The site on this target, the ligand-binding domain of an AsnC/Lrp transcription regulator from Actinomycetota, poses a mixed chemical problem. A helical face with small nonpolar side chains lies beside a strand with backbone groups available for hydrogen bonding, and charged and amide residues border both. A binder has to cover the greasy parts without burying polar groups unpaired.

Target sequence: MVHAYILIQTEVGKAAAVAAEISGIPGVSTAEDVTGPYDVIVRADADTVDQLGQLVVAKIQNVEGITRTLTCPVVHL

Starting nanobody: QVQLQESGGGLVQAGGSLRLSCAASGSIDSNTVMGWYRQAPGKEREFVAGIFWDLSAFYADSVKGRFTISRDNAKNTVYLQMNSLKPEDTAVYYCAVVRFRGGFFGEFDKKKDRYWGQGTQVTVSS

Co-folded model of the target and the binder:
Amino acid sequence: MVHAYILIQTEVGKAAAVAAEISGIPGVSTAEDVTGPYDVIVRADADTVDQLGQLVVAKIQNVEGITRTLTCPVVHL
Amino acid sequence: QVQLQESGGGLVQAGGSLRLSCAASGSIDSNTVMGWYRQAPGKEREFVAGIFWDLSAFYADSVKGRFTISRDNAKNTVYLQMNSLKPEDTAVYYCAVVRFRGGFFGEFDKKKDRYWGQGTQVTVSS
């Protein structure tokens, strides 16, 4: 089991919509629009590192309104 | 930079097969994912299949079991074998490369780290 936080920057005004769309993706436990240098913080869980990569590449990166992502795997768990 | 050249599209009857190819030139390394997207008339571009450097493949649910993605790392070429084609598979198919900066799962910038080919038309007649 692999866990990660995915830090997301969006187009201006798109954070809530991006968070809502990502919340519906299997493997995502939370997606919250936030303040600061990033606009949405996502918690995701997968069985393997490769499955986490699939979630990022195949699902998250294709959400309209996203401009940048930074994927931070959790060191423990 | 990465440049992508697709080939293999065409017209085929339902139930038939096509094989798409995409050659990449430029900087391709082990931190890249190669893949295919498609865009049908009046619809948004959607993910079809992707493949990591270690050849682990993943698919959209709509094509799983019918399409097979493969990759030749020596030639920097990705292939999509499309079997049991349906009229709903009709679309322009785009080759894509996604690069992660700073290693696997590093930074990704949608404008800088994803590259598209020009697309190849696949038409499946009923």
């Amino acid at each position: 089991m692999v866990h990660a936080y995915i830090l997301i920057q969006t187009e201006v005004g798109k954070a809530a919509a991006v968070a809502a769309e990502i919340s519906g993706i299997p493997g995502v436990s939370t997606a919250e629009d936030v303040t600061g240098p990033y606009d949405v913080i996502v918690r995701a869980d997968a069985d393997t590192v490769d499955q986490l990569g699939q979630l990022v590449v195949a699902k998250i990166q294709n959400v309209e309104g996203i401009t940048r992502t930074l994927t931070c795997p959790v060191v423990h768990l | 930079q990465v440049q992508l050249q697709e080939s293999g599209g065409g017209l085929v009857q339902a139930g038939g097969s096509l094989r798409l190819s995409c050659a990449a030139s430029g900087s391709i390394d082990s931190n890249t994912v190669m893949g295919w997207y498609r865009q049908a008339p009046g619809k948004e571009r959607e993910f079809v299949a992707g493949i990591f450097w270690d050849l682990s493949a993943f698919y959209a649910d709509s094509v799983k079991g019918r399409f097979t993605i493969s990759r030749d790392n020596a030639k920097n070429t990705v292939y999509l074998q499309m079997n049991s084609l349906k009229p709903e598979d009709t679309a322009v198919y785009y080759c894509a490369v996604v690069r992660f900066r700073g290693g696997f799962f590093g930074e990704f910038d949608k404008k800088k780290d994803r590259y598209w080919g020009q697309g190849t038309q696949v038409t499946v007649s009923s």

Every structure and binding effect here is a computational prediction, not a measurement. Numbering is sequential along each chain, not by an antibody scheme. Replacements are always in the binder, and each round builds on the best design so far, called the reference.

## Round 1

First comes F58Y+E107Q. Predicted call: greatly reduces binding. The binder's Phe58 (CDR2) rests on target Gln54, Val57 and Ala58, while its Glu107 (CDR3) pairs with target Arg68. Glutamine cannot form that salt bridge, but the variant has no reliable pose to confirm a cause.

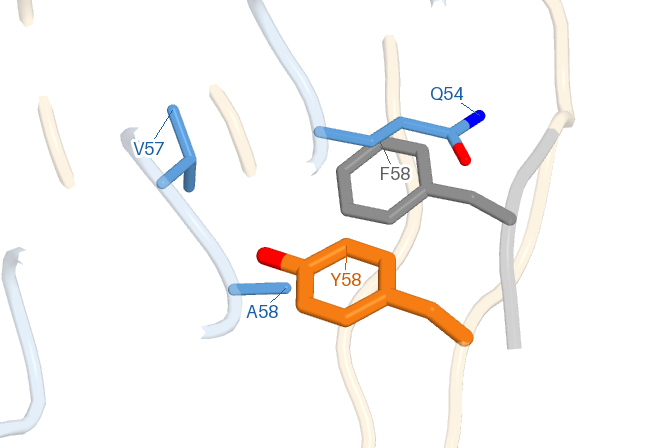
F58Y beside target Gln54, Val57 and Ala58, with old side chains gray, new ones orange and target residues blue in all close-ups. In every panel, a dashed line is a polar contact in that particular model; the discussion ignores those that don't recur across predictions.

## Round 2

If R101F+F108L is engineered into CDR3, the target is expected to find it a much looser partner. Removing Arg101 should ease repulsion from target Arg68, but leucine takes away the ring lying against target Gln61. The resulting placement is uncertain.

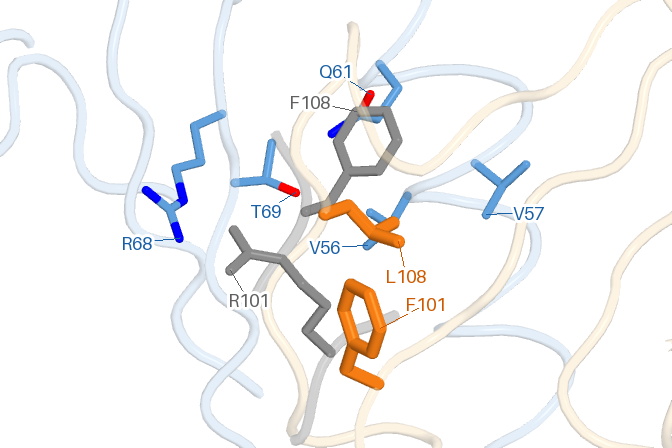
R101F+F108L near target Val57, Gln61, Arg68 and Thr69.

## Round 3

Modelling F52S+F105K suggests far poorer binding, with no dependable pose. The binder's Phe52 (CDR2) covers target Gly53, and Phe105 (CDR3) covers target Val49, Leu52, Gly53 and Thr71. A small alcohol and a charged amine probably suit this largely nonpolar patch badly.

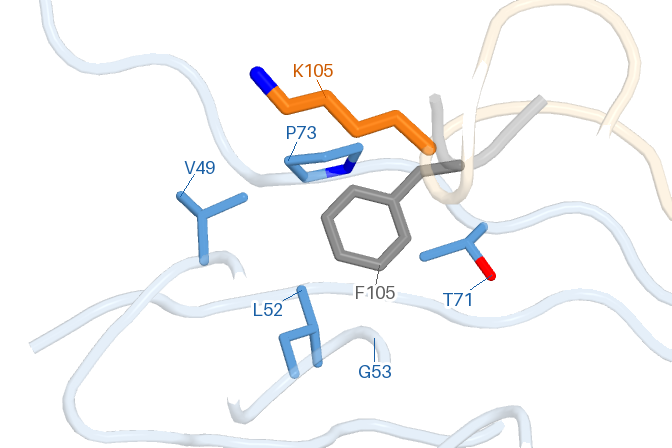
F105K at target Val49, Leu52, Gly53 and Thr71.

## Round 4

As far as predicted binding goes, F52W+S56V+F58I is very detrimental. Valine cannot keep Ser56's hydrogen bond to target Asp50, and the other replacements reshape CDR2's contact with the helix. Without a credible pose, these effects stay unresolved.

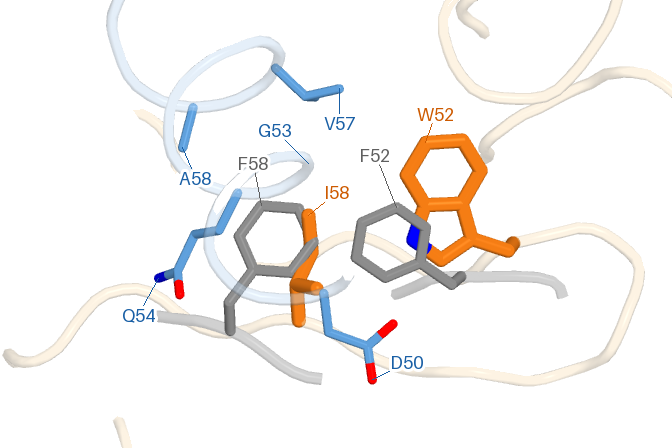
F52W+F58I facing target Gly53, Gln54, Val57 and Ala58.

## Round 5

The G106S+E107D variant's predicted affinity probably sinks below the reference. In CDR3, Gly106 only grazes target Thr69, Leu70 and Thr71. Aspartate is shorter than Glu107 and may struggle to reach target Arg68, though no trustworthy pose shows this.

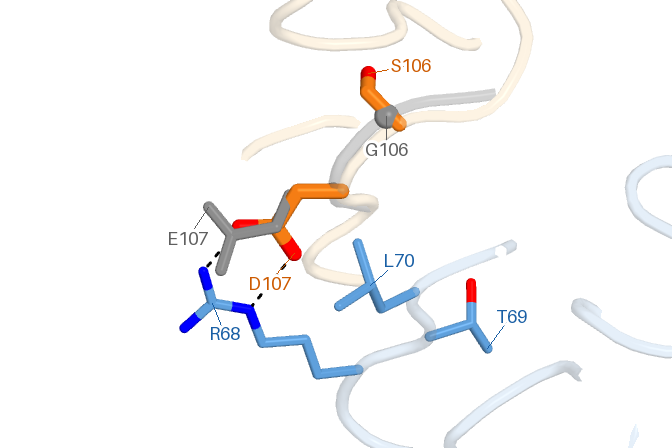
G106S+E107D along target Arg68, Thr69 and Leu70.

## Round 6

When F58Y+F100Y+G106Q is assessed, the variant is predicted to bind far more strongly than the reference, and all three replacements carry forward.

The pose shifts. In CDR3, Gln106 lies against target Leu70 and hydrogen-bonds to the backbone of target Thr71, including through its own main chain. Tyr100 keeps target Val57, leaves Val56 and adds packing and a hydrogen bond with Gln61. Tyr58 stays on target Val57 and Ala58 but leaves Gln54, which now bonds to the binder's Asp54. Pairing these polar groups while keeping nonpolar cover plausibly explains the gain, though no replacement is isolated.

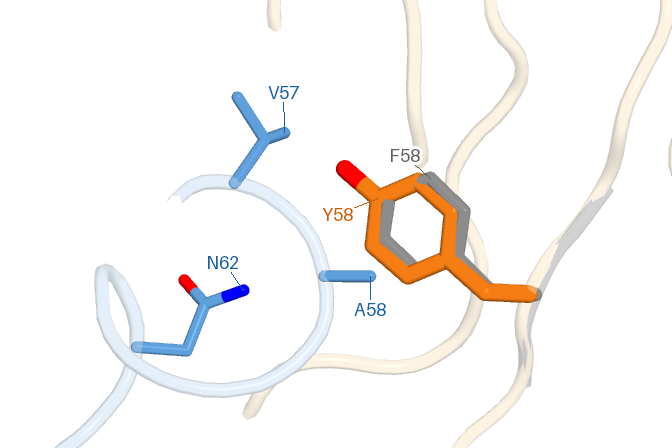
F58Y near target Val57, Ala58 and Asn62, with the old binder laid onto the new pose.

## Round 7

Next is F52Q+K110Y. Predicted call: sharply reduces binding. The binder's Phe52 now sits on target Gln54 and Val57, and Lys110 (CDR3) forms a salt bridge with target Glu11. Losing both a nonpolar ring and a positive charge may be why no convincing pose emerges.

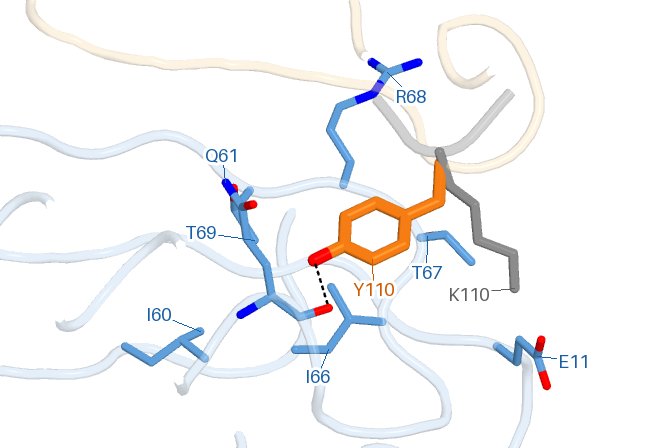
K110Y near target Glu11, Ile66 and Thr67.

## Round 8

With Y100L+F108Y built in, the target should find a much looser partner, and the predicted placement is unreliable. Both CDR3 positions contact target Gln61 in the reference, and leucine cannot supply Tyr100's hydrogen bond to it.

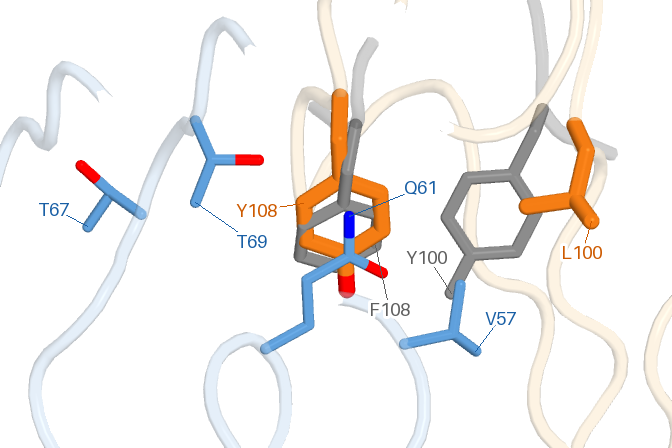
Y100L+F108Y around target Val57, Gln61 and Thr69.

## Round 9

Modelling F104D+Q106F+F108Y in CDR3 suggests far poorer binding. Phe104 covers target Val49, Thr71 and Pro73, whereas aspartate finds no lasting contact, as one might expect of a charge there. Phe106 keeps the main-chain bond to target Thr71 and reaches Pro73, but gives up Leu70 and the additional Thr71 bond. Tyr108 preserves the old contacts.

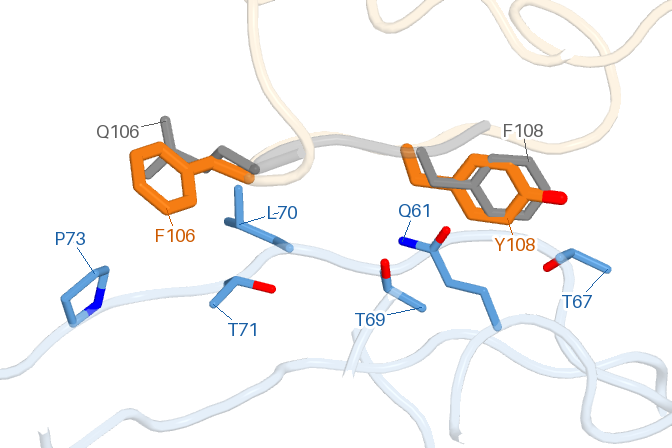
Q106F+F108Y along target Gln61, Thr69, Thr71 and Pro73.

## Round 10

For binding the target, F52M+Y100K+F104A is predicted to be strongly detrimental. Aromatic rings leave both loops at once, probably stripping cover from target Val49, Val57 and Pro73. The pose is too uncertain to divide the blame.

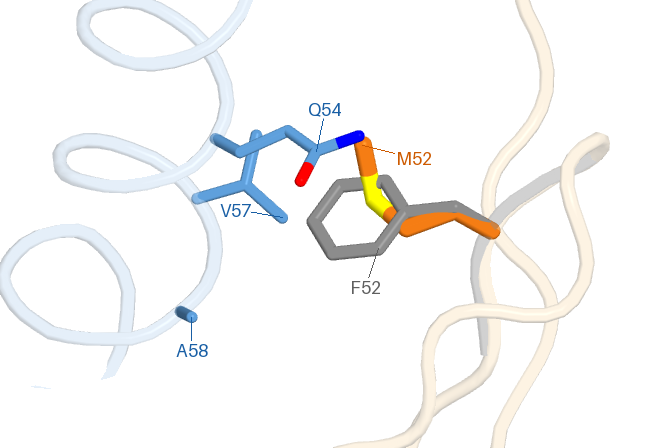
F52M near target Gln54, Val57 and Ala58, with the variant laid onto the earlier design's pose.

## Round 11

The F104G+Q106F+K110R variant's computed affinity probably falls far below the reference. Arginine conserves the charge facing target Glu11, but glycine offers nothing to target Val49 and Pro73, and Phe106 lacks glutamine's amide. No firm pose results.

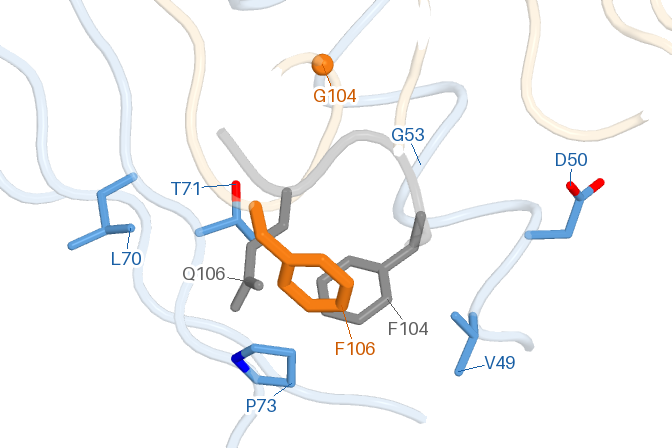
F104G+Q106F beside target Val49, Leu70, Thr71 and Pro73.

## Round 12

Assessed for binding, F105Y+F108M is predicted to hold much less strongly than the reference, with no settled pose. The binder's Phe105 lies over target Gly53 and Val57, where a hydroxyl may lack a partner. Methionine replaces the flat ring against target Gln61 with a flexible chain.

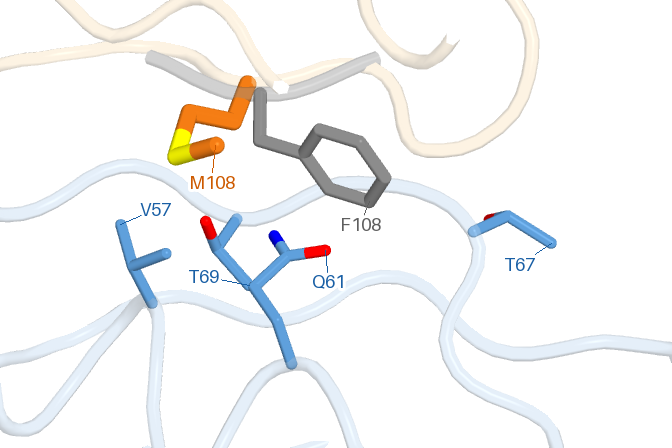
F108M near target Val57, Gln61 and Thr69.

## Round 13

This round tries Y58F+F108Y+K110R. Predicted call: greatly reduces binding. The binder's Tyr108 and Arg110 keep their predecessors' contacts, and Phe58 regains target Gln54. Meanwhile the binder's Asp54 loses its bond to Gln54 and approaches the like-charged target Asp50. That may contribute, but the local contacts hardly explain so large a drop.

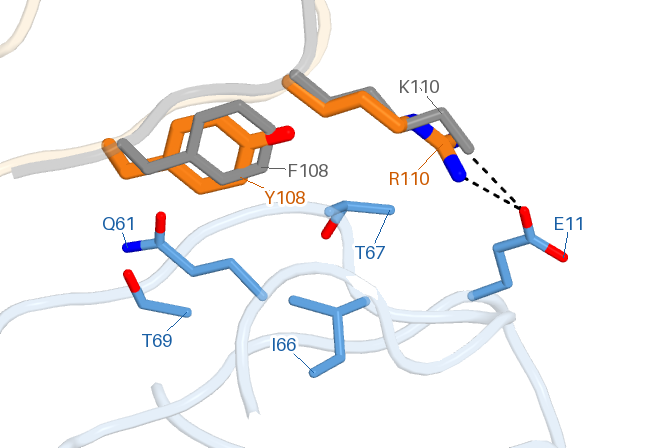
F108Y+K110R beside target Glu11, Gln61, Thr67 and Thr69.

## Round 14

Given V33Q+Y58V+K110Y, the target is predicted to find a far looser partner. The binder's Val33 (CDR1) and Tyr58 both touch target Val57; one turns polar and the other shrinks. The charge facing target Glu11 also goes, and the placement becomes doubtful.

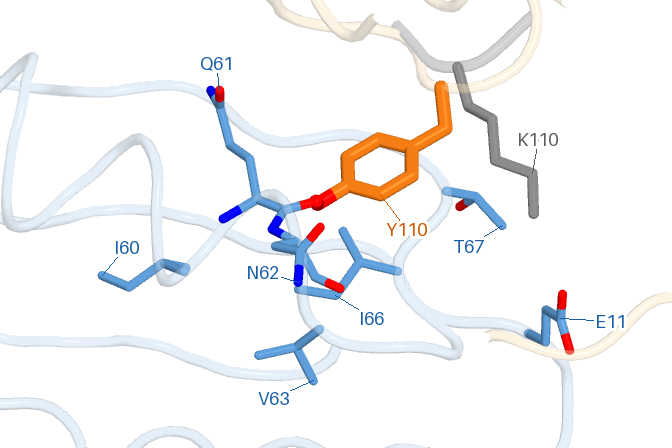
K110Y near target Glu11, Gln61 and Thr67.

## Round 15

Modelling Y58F+F104L suggests much poorer binding. The binder's Phe58 again touches target Gln54, and the binder's Asp54 again loses its hydrogen bond. Leu104 makes no stable contact where phenylalanine covers target Val49, Thr71 and Pro73, so being hydrophobic may not be enough there.

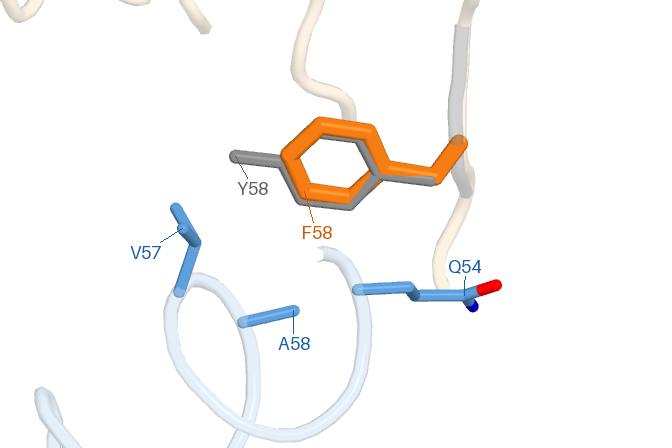
Y58F at target Gln54, Val57 and Ala58, with the old binder laid onto the new pose.

## Round 16

As far as modelled binding goes, D54H+S56H+V98A is highly detrimental. The binder's Ser56 (CDR2) and Val98 (CDR3) merely brush the target, but its Asp54 bonds to target Gln54. Bulkier histidines might disturb that arrangement, although no reliable pose is available to check.

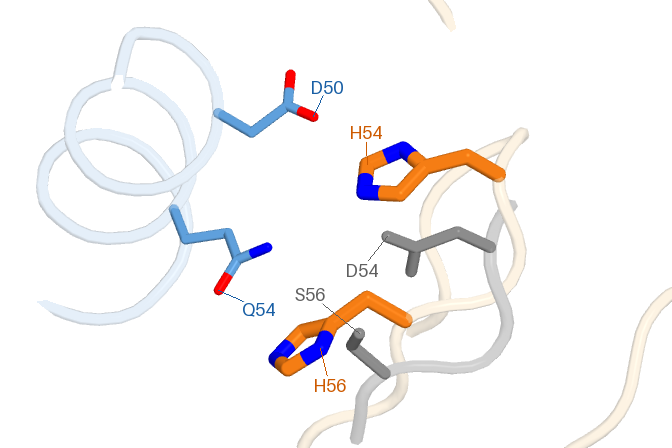
D54H+S56H near target Asp50 and Gln54.

## Round 17

The D54Y+F108Y variant's predicted affinity probably sinks well below the reference. The binder's Tyr54 has no steady partner, so the bond to target Gln54 disappears, and its Tyr58 slips off target Val57. Tyr108 keeps target Gln61 and Thr69, with no new bond from its hydroxyl.

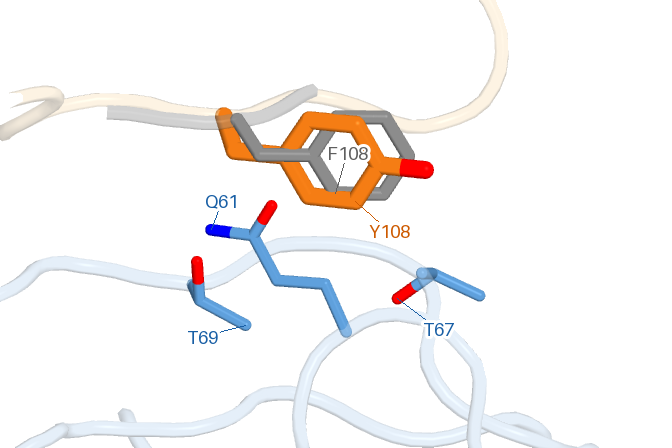
F108Y beside target Gln61, Thr67 and Thr69.

## Round 18

When F52L+F104P+D109E is assessed, it is predicted to bind less strongly than the reference. The binder's Leu52 and Pro104 both lose steady contact, perhaps lacking the reach of the rings they replace. Glu109 (CDR3) still touches target Arg68 but loses aspartate's salt bridge, despite having the same charge.

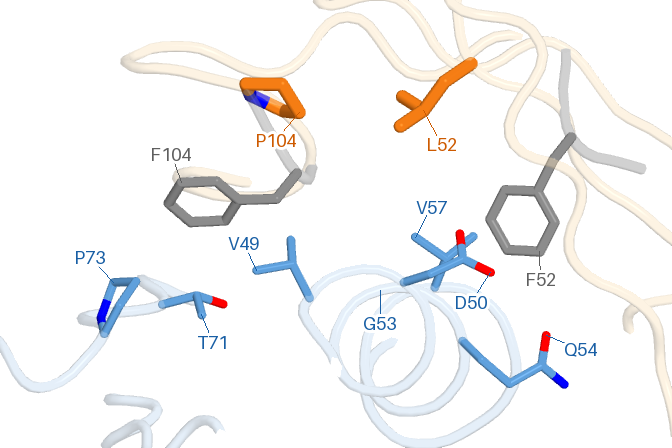
F52L+F104P near target Val49, Gln54, Val57 and Pro73.

## Round 19

Here the replacements are S30R+K110R. Predicted call: enhances binding, so both carry forward. The binder's Arg110 keeps the salt bridge to target Glu11 and the packing and main-chain bond with target Thr67, and now also packs against Glu11. Position 30 (CDR1) has no steady contact before or after. Arg110 is the more visible explanation, but it is never tested alone and also appears in the losing variants of rounds 11 and 13.

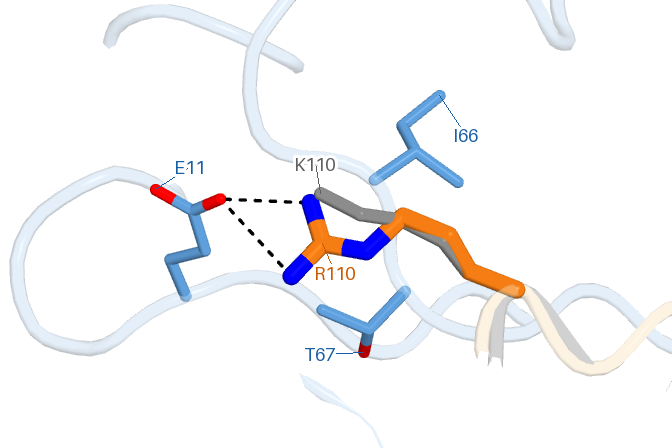
K110R beside target Glu11, Ile66 and Thr67.

## The resulting design

The best design overall is S30R+F58Y+F100Y+G106Q+K110R, predicted to bind far better than the start, with a confidently modelled interface.

Final sequence: QVQLQESGGGLVQAGGSLRLSCAASGSIDRNTVMGWYRQAPGKEREFVAGIFWDLSAYYADSVKGRFTISRDNAKNTVYLQMNSLKPEDTAVYYCAVVRYRGGFFQEFDRKKDRYWGQGTQVTVSS

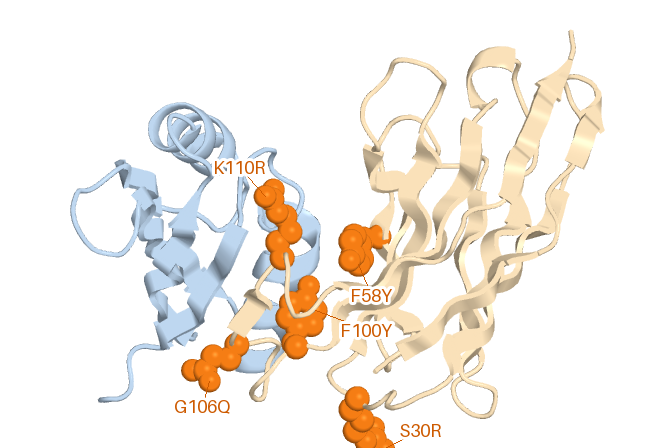
The whole final complex, with the target pale blue, the binder pale orange and side chains that differ from the start as orange spheres.

## What this target wants

Every round combines replacements, so these preferences are inferences. On the helical face, the predictions favor aromatic cover: binder Phe52, Tyr58, Tyr100 and Phe105, helped by Val33, gather around target Val57, while Phe104 spans target Val49, Thr71 and Pro73. The target's amides are met by hydrogen-bonding partners, with Gln54 paired to binder Asp54, Gln61 to Tyr100 and Asn62 to framework Tyr37.

Along the strand, they favor main-chain bonds from binder Gln106, Phe108 and Arg110 to target Thr71, Thr69 and Thr67, respectively. The side chains add glutamine against target Leu70, a plain ring against Gln61 and a long cation at Glu11, while binder Asp109 pairs with target Arg68.

The predictions argue against shrinking or charging the aromatic positions, and against losing the binder's Asp54 hydrogen bond or the positive charge at 110. Even mild swaps deserve caution, since every variant that replaces binder Phe52, Phe104 or Phe108 is predicted to bind worse.